# Side-chain changes at a nanobody interface with Q9W197

The target was the protein with UniProt accession Q9W197: RLRLQDIPALTQDHCRMRDPAEVERIINEFVIGGPERMQIVSDFDYTITKQRTEDGGAVPSSFGIFNACQSLPENFKAETDKLYHKYRPIEIDPHMPIAEKVQYMIEWWTKSGELTSGFPFDQSEIDQIASKYTHALRDRTHEFFADLQRLGIPTLVFSAGLGNSVVSVLRQANVLHPNVKVVSNFLQFRDGLLDGFQQPMIHTFNKNETVLNETSEYYDLVHTRDHIIVMGDSIGDADMASGVPASSHIMKIGFLFDHVEANMKKYMDTFDIVLVDDQTMDVPRTLLSLIEKQHKLNLE

The starting binder was a nanobody (VHH): EVQLVESGGGLVQPGGSLRLSCAASGFTISSNYYIGWVRRAPGKGEELVAYIYPSGGSTYYADSVKGRFTISADISKNTAYLQMNSLRVEDTAVYYCARGYPSHYRSWGFDYWGQGTLVTVSS

Computed backbone of the complex, before any changes:
């Protein structure tokens, strides 16, 4: 039985836990189950990608990569910025009921789809721009995905961003192995022209079993995988695995980067492990290493 | 309808070479599909040998074959290839060509498989 005090990566000052005993309990359940019971559910933007480069440079979101394409209409960025400034404050409003927010998110995505319709678009532009950011993934992301592939652990990249960018970055970084699948908003084309996004729409408040239940075969494919690591950088990411059975063990890892003091309590209440200013995959990798190595030792 | 047809298997001596082909129809391999070779030796499980994303040229090789096998694709012929050099007895298996798509989460790994081609390496 492992103790947290014997896991140096989890005793660092930047690694915060509301309930260390519960984290310890979950780690030991993961070790008992081994790699064969594991699955990963992770956000992409600022979870697999860094929030800032070492030089302080910007890392674009998956939509930011798309918006940088030169073949877009000349007013496209301005119009999408208008939508962002209208709906983003609603999305993050701490007082508005989620049911009401959902109606505004549907409105936002409907209008975004209308803006993203009726013109030709060269999808290779996304690959050209994405190629500049394959080095903006968290440190040791390549090793993390290699370990997941070697251990046969199903990995879902679950993103409310733009899937075309997510796929392009991950593929060009050589981490998009067959055990990795992307659920996100993908561009739709009709007669060679953009026609908005493929359905169903994914936003902050349905990035959970609501979307995944509409694709019910997903849960059948991972039904033996009741030990889950969830990774995200925003509060909404914590519910990405909420469709699993109640008997499942879920470790929620949150990356906290902006407004740390103001957000600390909310992140600590939401995630089992909060990583402050951590731009690496070292904690997730440590968990995988423990699961593989200690499980093997227990079978001896 | 999606089809993958393997060819090029056979009997070869250790140290020899074979080239497997995987002719695809019903889709274009230049898209975001990955094409892989998976082998199954008698009484053993599946081993992912190699895969390629033809549009970007990204490749993967299992440690057991790295340096000896080369995967490639000819987009104009809609065909993927596995060049197998320095073959060993332990490479004996049925080799399956398979396709996957990163946003097709309804089947993990590969969603369409060929019928397989037997490679026998015997001394």
């Amino acid at each position: 039985r492992l103790r947290l005090q014997d896991i140096p990566a989890l005793t660092q000052d930047h690694c915060r836990m509301r309930d260390p005993a519960e984290v310890e309990r979950i780690i030991n359940e993961f070790v008992i189950g081994g790699p064969e019971r594991m699955q990963i559910v992770s956000d992409f933007d600022y979870t697999i990608t860094k929030q800032r480069t070492e030089d302080g440079g910007a890392v674009p979101s998956s939509f930011g990569i798309f918006n940088a394409c030169q073949s877009l209409p000349e007013n496209f960025k301005a119009e999408t910025d208008k939508l962002y400034h209208k709906y983003r404050p609603i999305e993050i409003d701490p007082h508005m009921p989620i049911a009401e927010k959902v109606q505004y998110m549907i409105e936002w995505w409907t209008k975004s789809g209308e803006l993203t319709s009726g013109f030709p678009f060269d999808q290779s532009e996304i690959d050209q721009i994405a190629s500049k950011y394959t080095h903006a993934l968290r440190d040791r992301t390549h090793e993390f995905f290699a370990d997941l592939q070697r251990l046969g652990i199903p990995t879902l990249v679950f993103s409310a961003g733009l899937g075309n960018s997510v796929v392009s970055v991950l593929r060009q970084a050589n981490v998009l192995h067959p055990n990795v699948k992307v659920v996100s908003n993908f561009l739709q084309f009709r007669d060679g022209l953009l026609d908005g996004f493929q359905q169903p729409m994914i936003h902050t408040f349905n990035k959970n079993e609501t979307v995944l239940n509409e694709t019910s075969e997903y849960y059948d494919l991972v039904h033996t995988r009741d030990h889950i690591i969830v990774m995200g950088d925003s509060i909404g990411d914590a519910d990405m695995a909420s469709g699993v059975p109640a008997s499942s063990h879920i470790m929620k890892i949150g990356f906290l980067f902006d407004h740390v003091e103001a957000n600390m309590k909310k992140y600590m209440d939401t995630f089992d492990i909060v990583l402050v200013d951590d731009q690496t995959m070292d904690v997730p990798r440590t968990l995988l290493s423990l699961i593989e190595k200690q499980h093997k030792l227990n079978l001896e | 309808e999606v089809q993958l047809v393997e060819s090029g298997g056979g009997l070869v001596q250790p140290g020899g070479s074979l080239r497997l082909s995987c002719a695809a129809s019903g889709f274009t391999i230049s898209s975001n599909y990955y094409i892989g070779w998976v082998r199954r030796a008698p009484g053993k499980g599946e081993e992912l040998v190699a895969y390629i994303y033809p549009s970007g040229g990204s490749t993967y090789y299992a440690d057991s074959v790295k340096g000896r096998f080369t995967i490639s694709a000819d987009i104009s012929k809609n065909t993927a290839y596995l060049q197998m050099n320095s073959l060993r007895v332990e490479d004996t298996a049925v080799y399956y060509c398979a396709r996957g798509y990163p946003s097709h989460y309804r089947s993990w790994g590969f969603d369409y498989w060929g019928q397989g081609t037997l490679v026998t390496v015997s001394s």

Numbering is sequential along each chain, not by an antibody scheme. The target site ran from helical R171, through a loop bearing H177 and P178, into the V180–V183 strand, with helical Y218, L221 and V222 nearby. The binder's CDR2 lay at the R171 end, while CDR3 followed the strand. All structures and binding outcomes here were computed, and none was measured.

## 1. W108S

The predicted consequence of W108S was a loss of binding relative to the start. The indole had lain among target P154, L156, V180, Y218, L221 and V222, whereas serine reached only L221. Binder G109 also lost its backbone hydrogen bond to target P178. Vacating that hydrophobic surface probably cost more than new contacts from binder Y105 repaid, and W108 stayed.

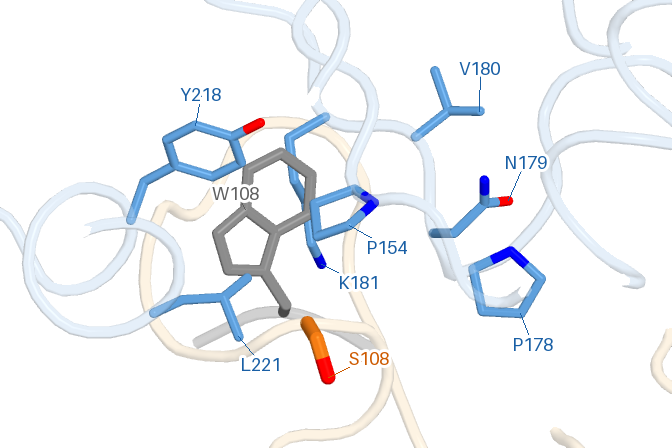
W108S, with the old side chain gray, the new one orange, and target residues including P154, Y218 and L221 blue. The close-ups each come from a single predicted structure, whose polar contacts are dashed; the description keeps to bonds found in a majority of the models.

## 2. S58N and H104N

Against the running best, S58N with H104N was predicted to make a far better binder. Serine 58 had hydrogen-bonded only to target N174. Asparagine kept that bond, rested against target R171, and bonded to both its side chain and its backbone. Binder position 104 went from grazing target K181 to making a backbone hydrogen bond with it. An amide that both donates and accepts plausibly suited the polar patch around R171, though neither substitution was tested alone. Both were carried forward.

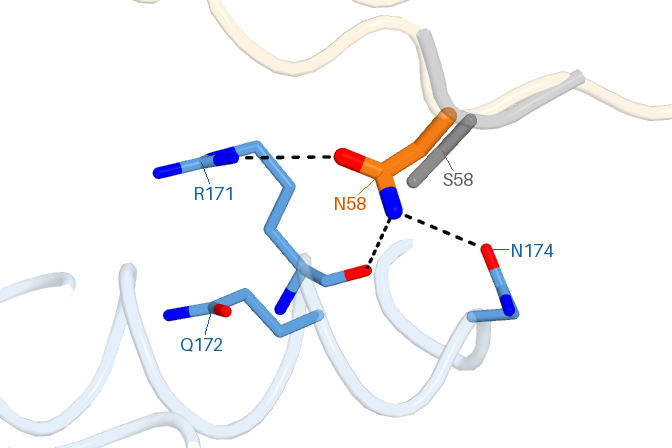
S58N beside target R171, Q172 and N174.

## 3. Y105L

With Y105L, predicted affinity stayed about level. Tyrosine had touched target V183 and T215; leucine kept V183 and met K181 and Y218, while binder R106 gained a salt bridge to target E217. An aliphatic side chain could apparently stand in for the ring, but it was not adopted.

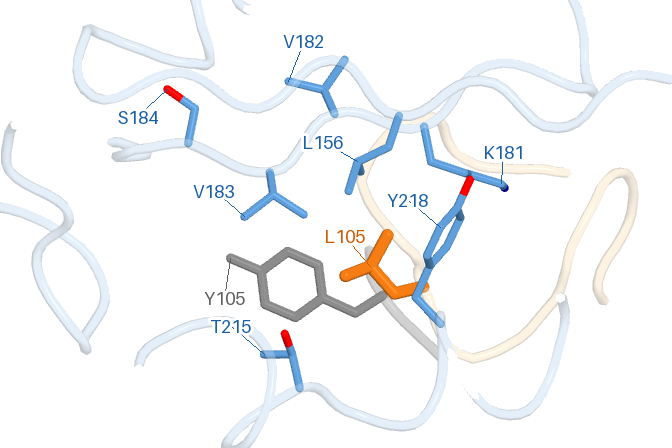
Y105L among target K181, V183, T215 and Y218.

## 4. Y51N, N104K and S107Y

The verdict on Y51N, N104K and S107Y was much worse predicted binding. Binder Y51 had hydrogen-bonded to target H177 and covered H177 and P178, while binder N104 and S107 had made backbone bonds to target K181. The variant could not be placed reliably on the target, so no new contacts could be read and no single substitution blamed. All three were discarded.

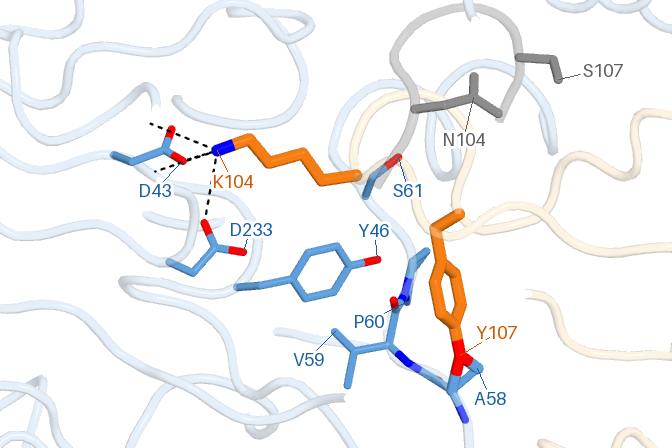
N104K and S107Y, with the old binder laid onto the new pose, near target D43, Y46 and D233.

## 5. Y101S, N104H and R106Y

Once Y101S, N104H and R106Y were made, the modelled interaction strengthened slightly. Position 101 kept its backbone bond to target K181 without the ring, and the restored histidine 104 only brushed K181. Arginine 106 had scarcely reached target E217, but tyrosine made main-chain hydrogen bonds with E217 and Y218, a possible source of the gain. This became the running best. That position 104 could revert hinted that N58 had mattered more in variant 2.

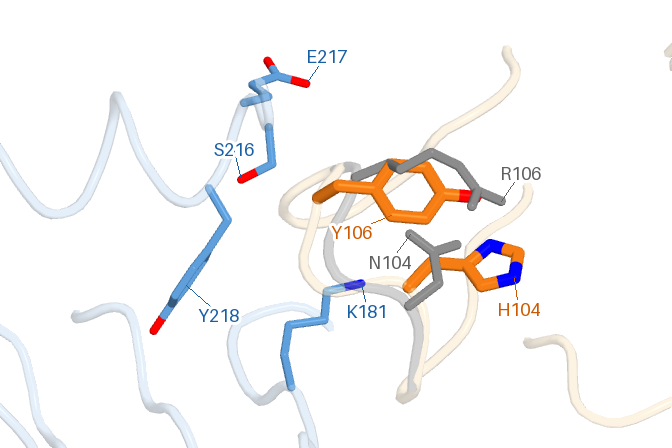
R106Y and N104H with target K181, E217 and Y218.

## 6. S31P, G56S and S103V

Together, S31P, G56S and S103V brought a loss in predicted binding. Binder P31 and S56 each gained a hydrogen bond to target R171, and valine 103 met target F186 as serine had. However, binder N58 lost its bond to the R171 backbone, and binder Y34 its bond to target K181. The new bonds may have been a poor exchange for the old, and the set was dropped.

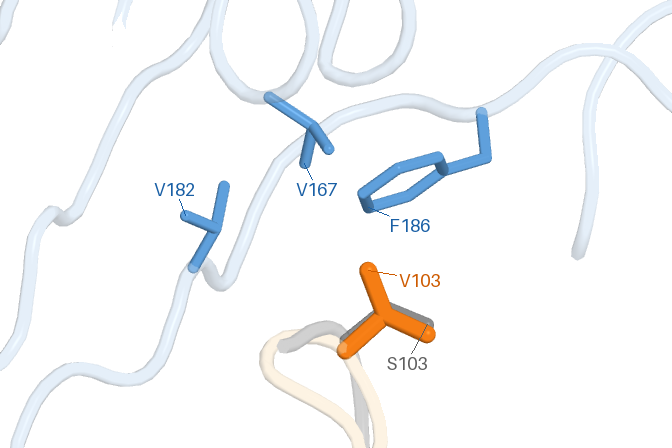
S103V near target V167, V182 and F186.

## 7. S55E, S103V and Y106R

S55E, S103V and Y106R were predicted to leave the binder about as good as the running best. Glutamate 55 found no lasting partner, although serine had skimmed target R171, so the opposite charges yielded no salt bridge. Valine 103 stayed on target F186, and arginine 106 gave up the main-chain bonds to target E217 and Y218, suggesting that these were dispensable. None was kept.

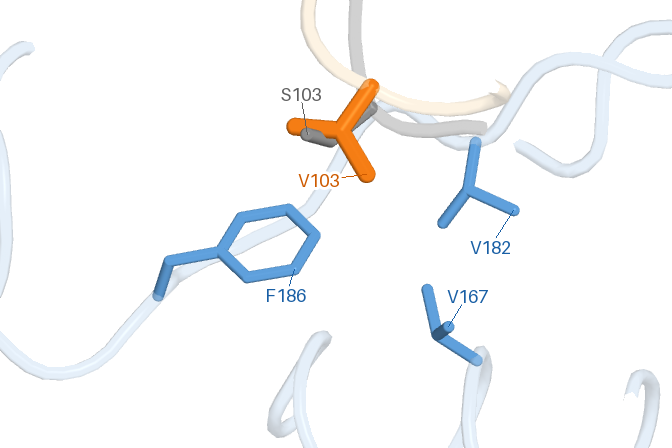
S103V with target V167, V182 and F186.

## 8. G56S and Y60W

Computed affinity was essentially flat with G56S and Y60W. Tryptophan 60 retained tyrosine's packing against target Q149 and added a hydrogen bond. Serine 56 bonded to target R171, but binder N58 lost its packing on that arginine and its bond to the arginine's backbone. Gains and losses may have cancelled, and the running best stood.

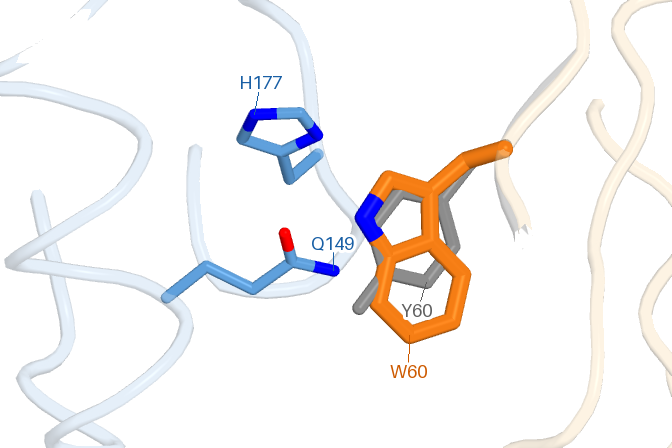
Y60W beside target Q149 and H177.

## 9. N32Y, G56S and S103V

Predicted binding held steady with N32Y, G56S and S103V. Position 32, without a stable contact in the running best, now bonded to target N164 and lay against V167 and F186. Serine 56 leaned on target R171, and valine 103 remained on F186. Binder Y34 lost its bond to target K181, perhaps offsetting the added surface, and the variant was set aside.

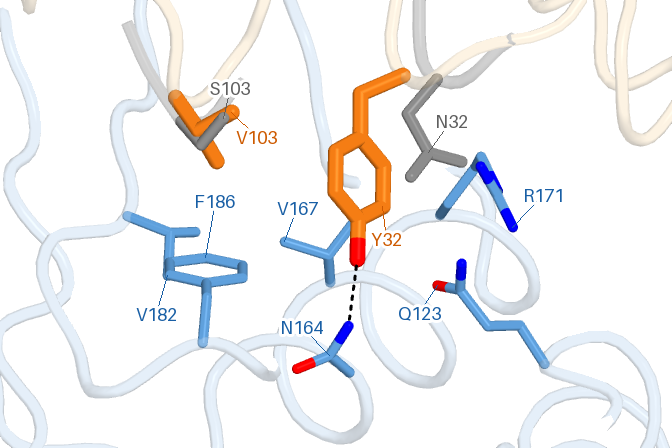
N32Y and S103V near target N164, V167 and F186.

## 10. S107Q and G109W

After S107Q and G109W, the modelled interaction was about as strong as before. Both positions lost backbone bonds to target K181, and 109 also lost its bond to target P178. The new indole instead rested on target P154 and P178, so nonpolar contact seemed to replace hydrogen bonding without net benefit. Neither substitution was retained.

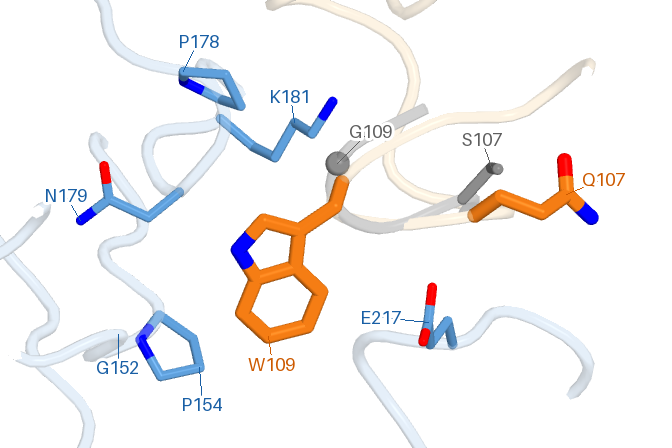
G109W and S107Q with target P154, P178, K181 and E217.

## 11. I29F, Y105W and Y106R

I29F, Y105W and Y106R gave a slight gain in predicted binding. Position 105 traded target V183 and L212 for K181 and L221, and binder W108 picked up target V222. Arginine 106 again lacked the main-chain bonds, while position 29 had no persistent target contact before or after. The broader ring at 105 may have suited the lysine's aliphatic stem and the leucine, but its effect was not isolated. All three were carried forward.

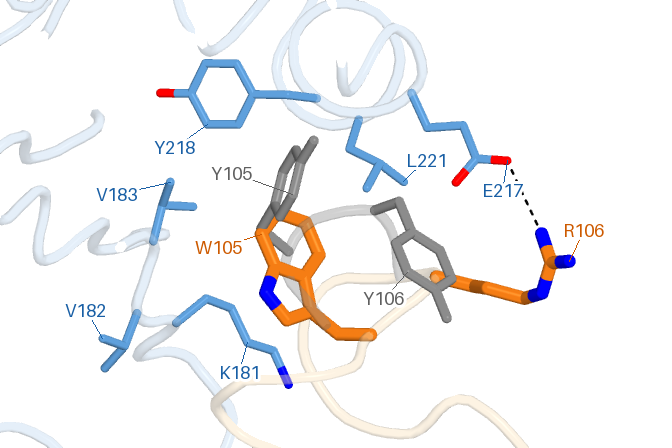
Y105W and Y106R, with the old binder laid onto the new pose, near target K181, V183, Y218 and L221.

## 12. R99K and S103V

Against the running best, R99K with S103V was expected to bind about equally well. Neither basic residue at 99 engaged the target consistently, and valine 103 simply inherited serine's contact with target F186. The pair was not taken up.

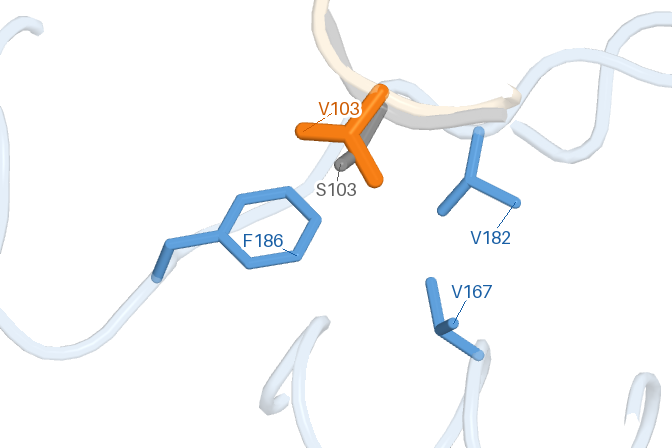
S103V alongside target V167, V182 and F186.

## 13. G56S and S107N

Predicted affinity hardly moved with G56S and S107N. Serine 56 came just within reach of target R171, and asparagine 107 remained as marginal to target K181 and L221 as serine had been. Such glancing contacts presumably offered little, and the running best was unchanged.

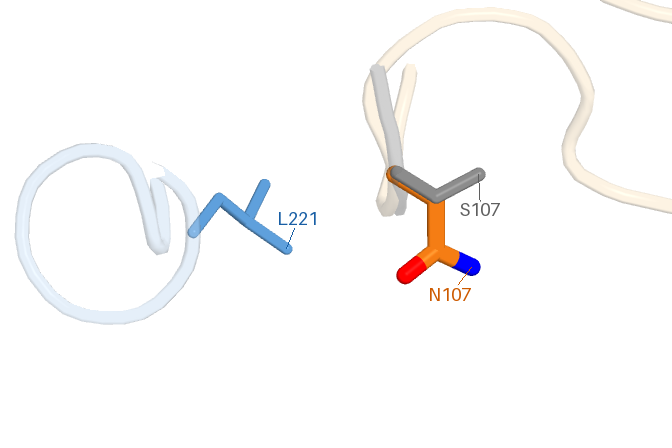
S107N near target L221.

## 14. P102W

P102W worsened predicted binding. Tryptophan kept proline's contact with target L176 and its main-chain bond to V182, and added V167 and F186. Around it, however, binder S103 lost target F186, binder Y34 its bond to target K181, and binder W108 its contact with target L156. The bulk may have displaced neighbours, or the loop may have needed proline's rigidity. Proline stayed.

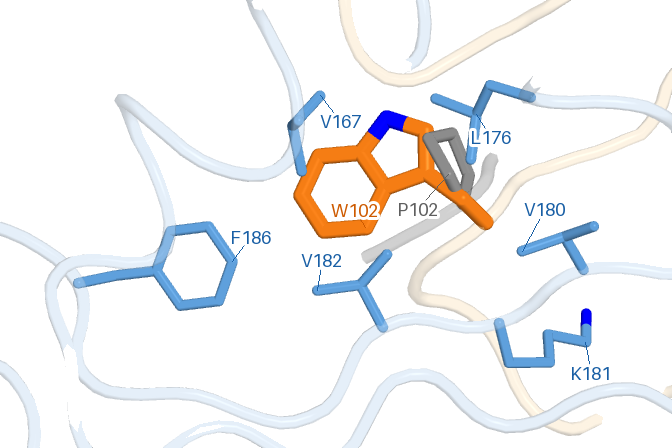
P102W among target V167, L176, V182 and F186.

## 15. Y60W

Once Y60W was made alone, the modelled interaction strengthened slightly. The indole again added a hydrogen bond to the existing packing on target Q149, and binder W105 gained target L156 and V183. Binder N58 kept its hold on target R171 this time, which may explain the difference from variant 8, although the background had also changed. W60 was kept.

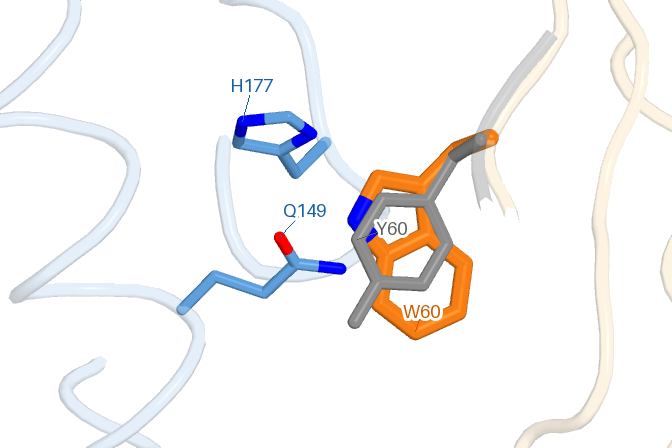
Y60W with target Q149 and H177.

## 16. S31P, S103V and R106K

S31P, S103V and R106K made no appreciable difference to predicted binding. Proline 31 gained a backbone bond to target R171 as binder N58 lost a bond to that residue, possibly an even trade. Valine 103 stayed on target F186, and lysine 106 was as peripheral as arginine. These were not carried forward.

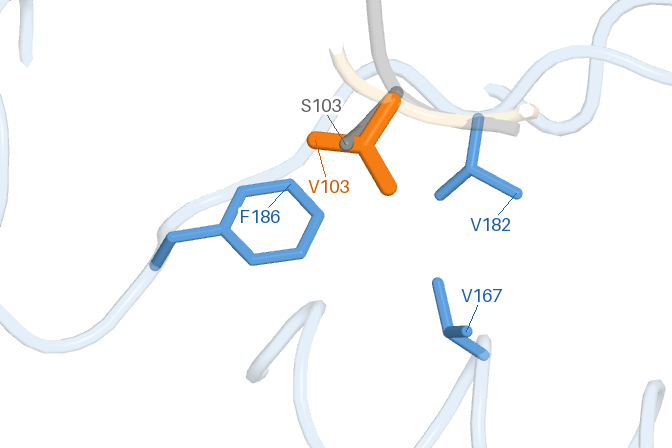
S103V beside target V167, V182 and F186.

## The resulting design and the target's preferences

The best design overall was variant 15, carrying I29F, S58N, Y60W, Y101S and Y105W, and it was predicted to bind far better than the start: EVQLVESGGGLVQPGGSLRLSCAASGFTFSSNYYIGWVRRAPGKGEELVAYIYPSGGNTWYADSVKGRFTISADISKNTAYLQMNSLRVEDTAVYYCARGSPSHWRSWGFDYWGQGTLVTVSS

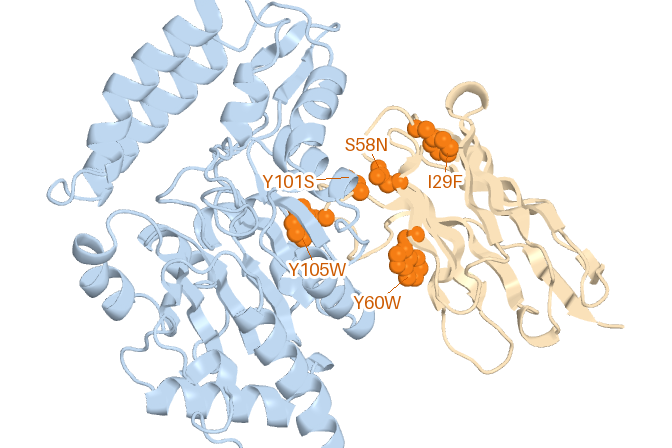
The whole final complex, with the target pale blue, the binder pale orange, and side chains that differ from the start as orange spheres.

The predictions favored a large hydrophobic side chain at binder position 108, spanning target P154, Y218 and L221, and proline over tryptophan at 102, beside target L176 and V182. Binder position 105 accepted leucine or an aromatic ring. In CDR2 they favored an amide at 58, by inference, to bridge target R171 and N174, and, modestly, tryptophan at 60 against target Q149. Between these patches, the best design kept binder Y34, Y51, Y53 and F110 as an aromatic surface against the target's L176–P178 loop.

The predictions argued against shrinking 108 to serine, crowding 102, or combining Y51N, N104K and S107Y. No variant containing G56S or S103V improved predicted binding, and extra contacts with target R171 brought no benefit when those of binder N58 were lost in exchange.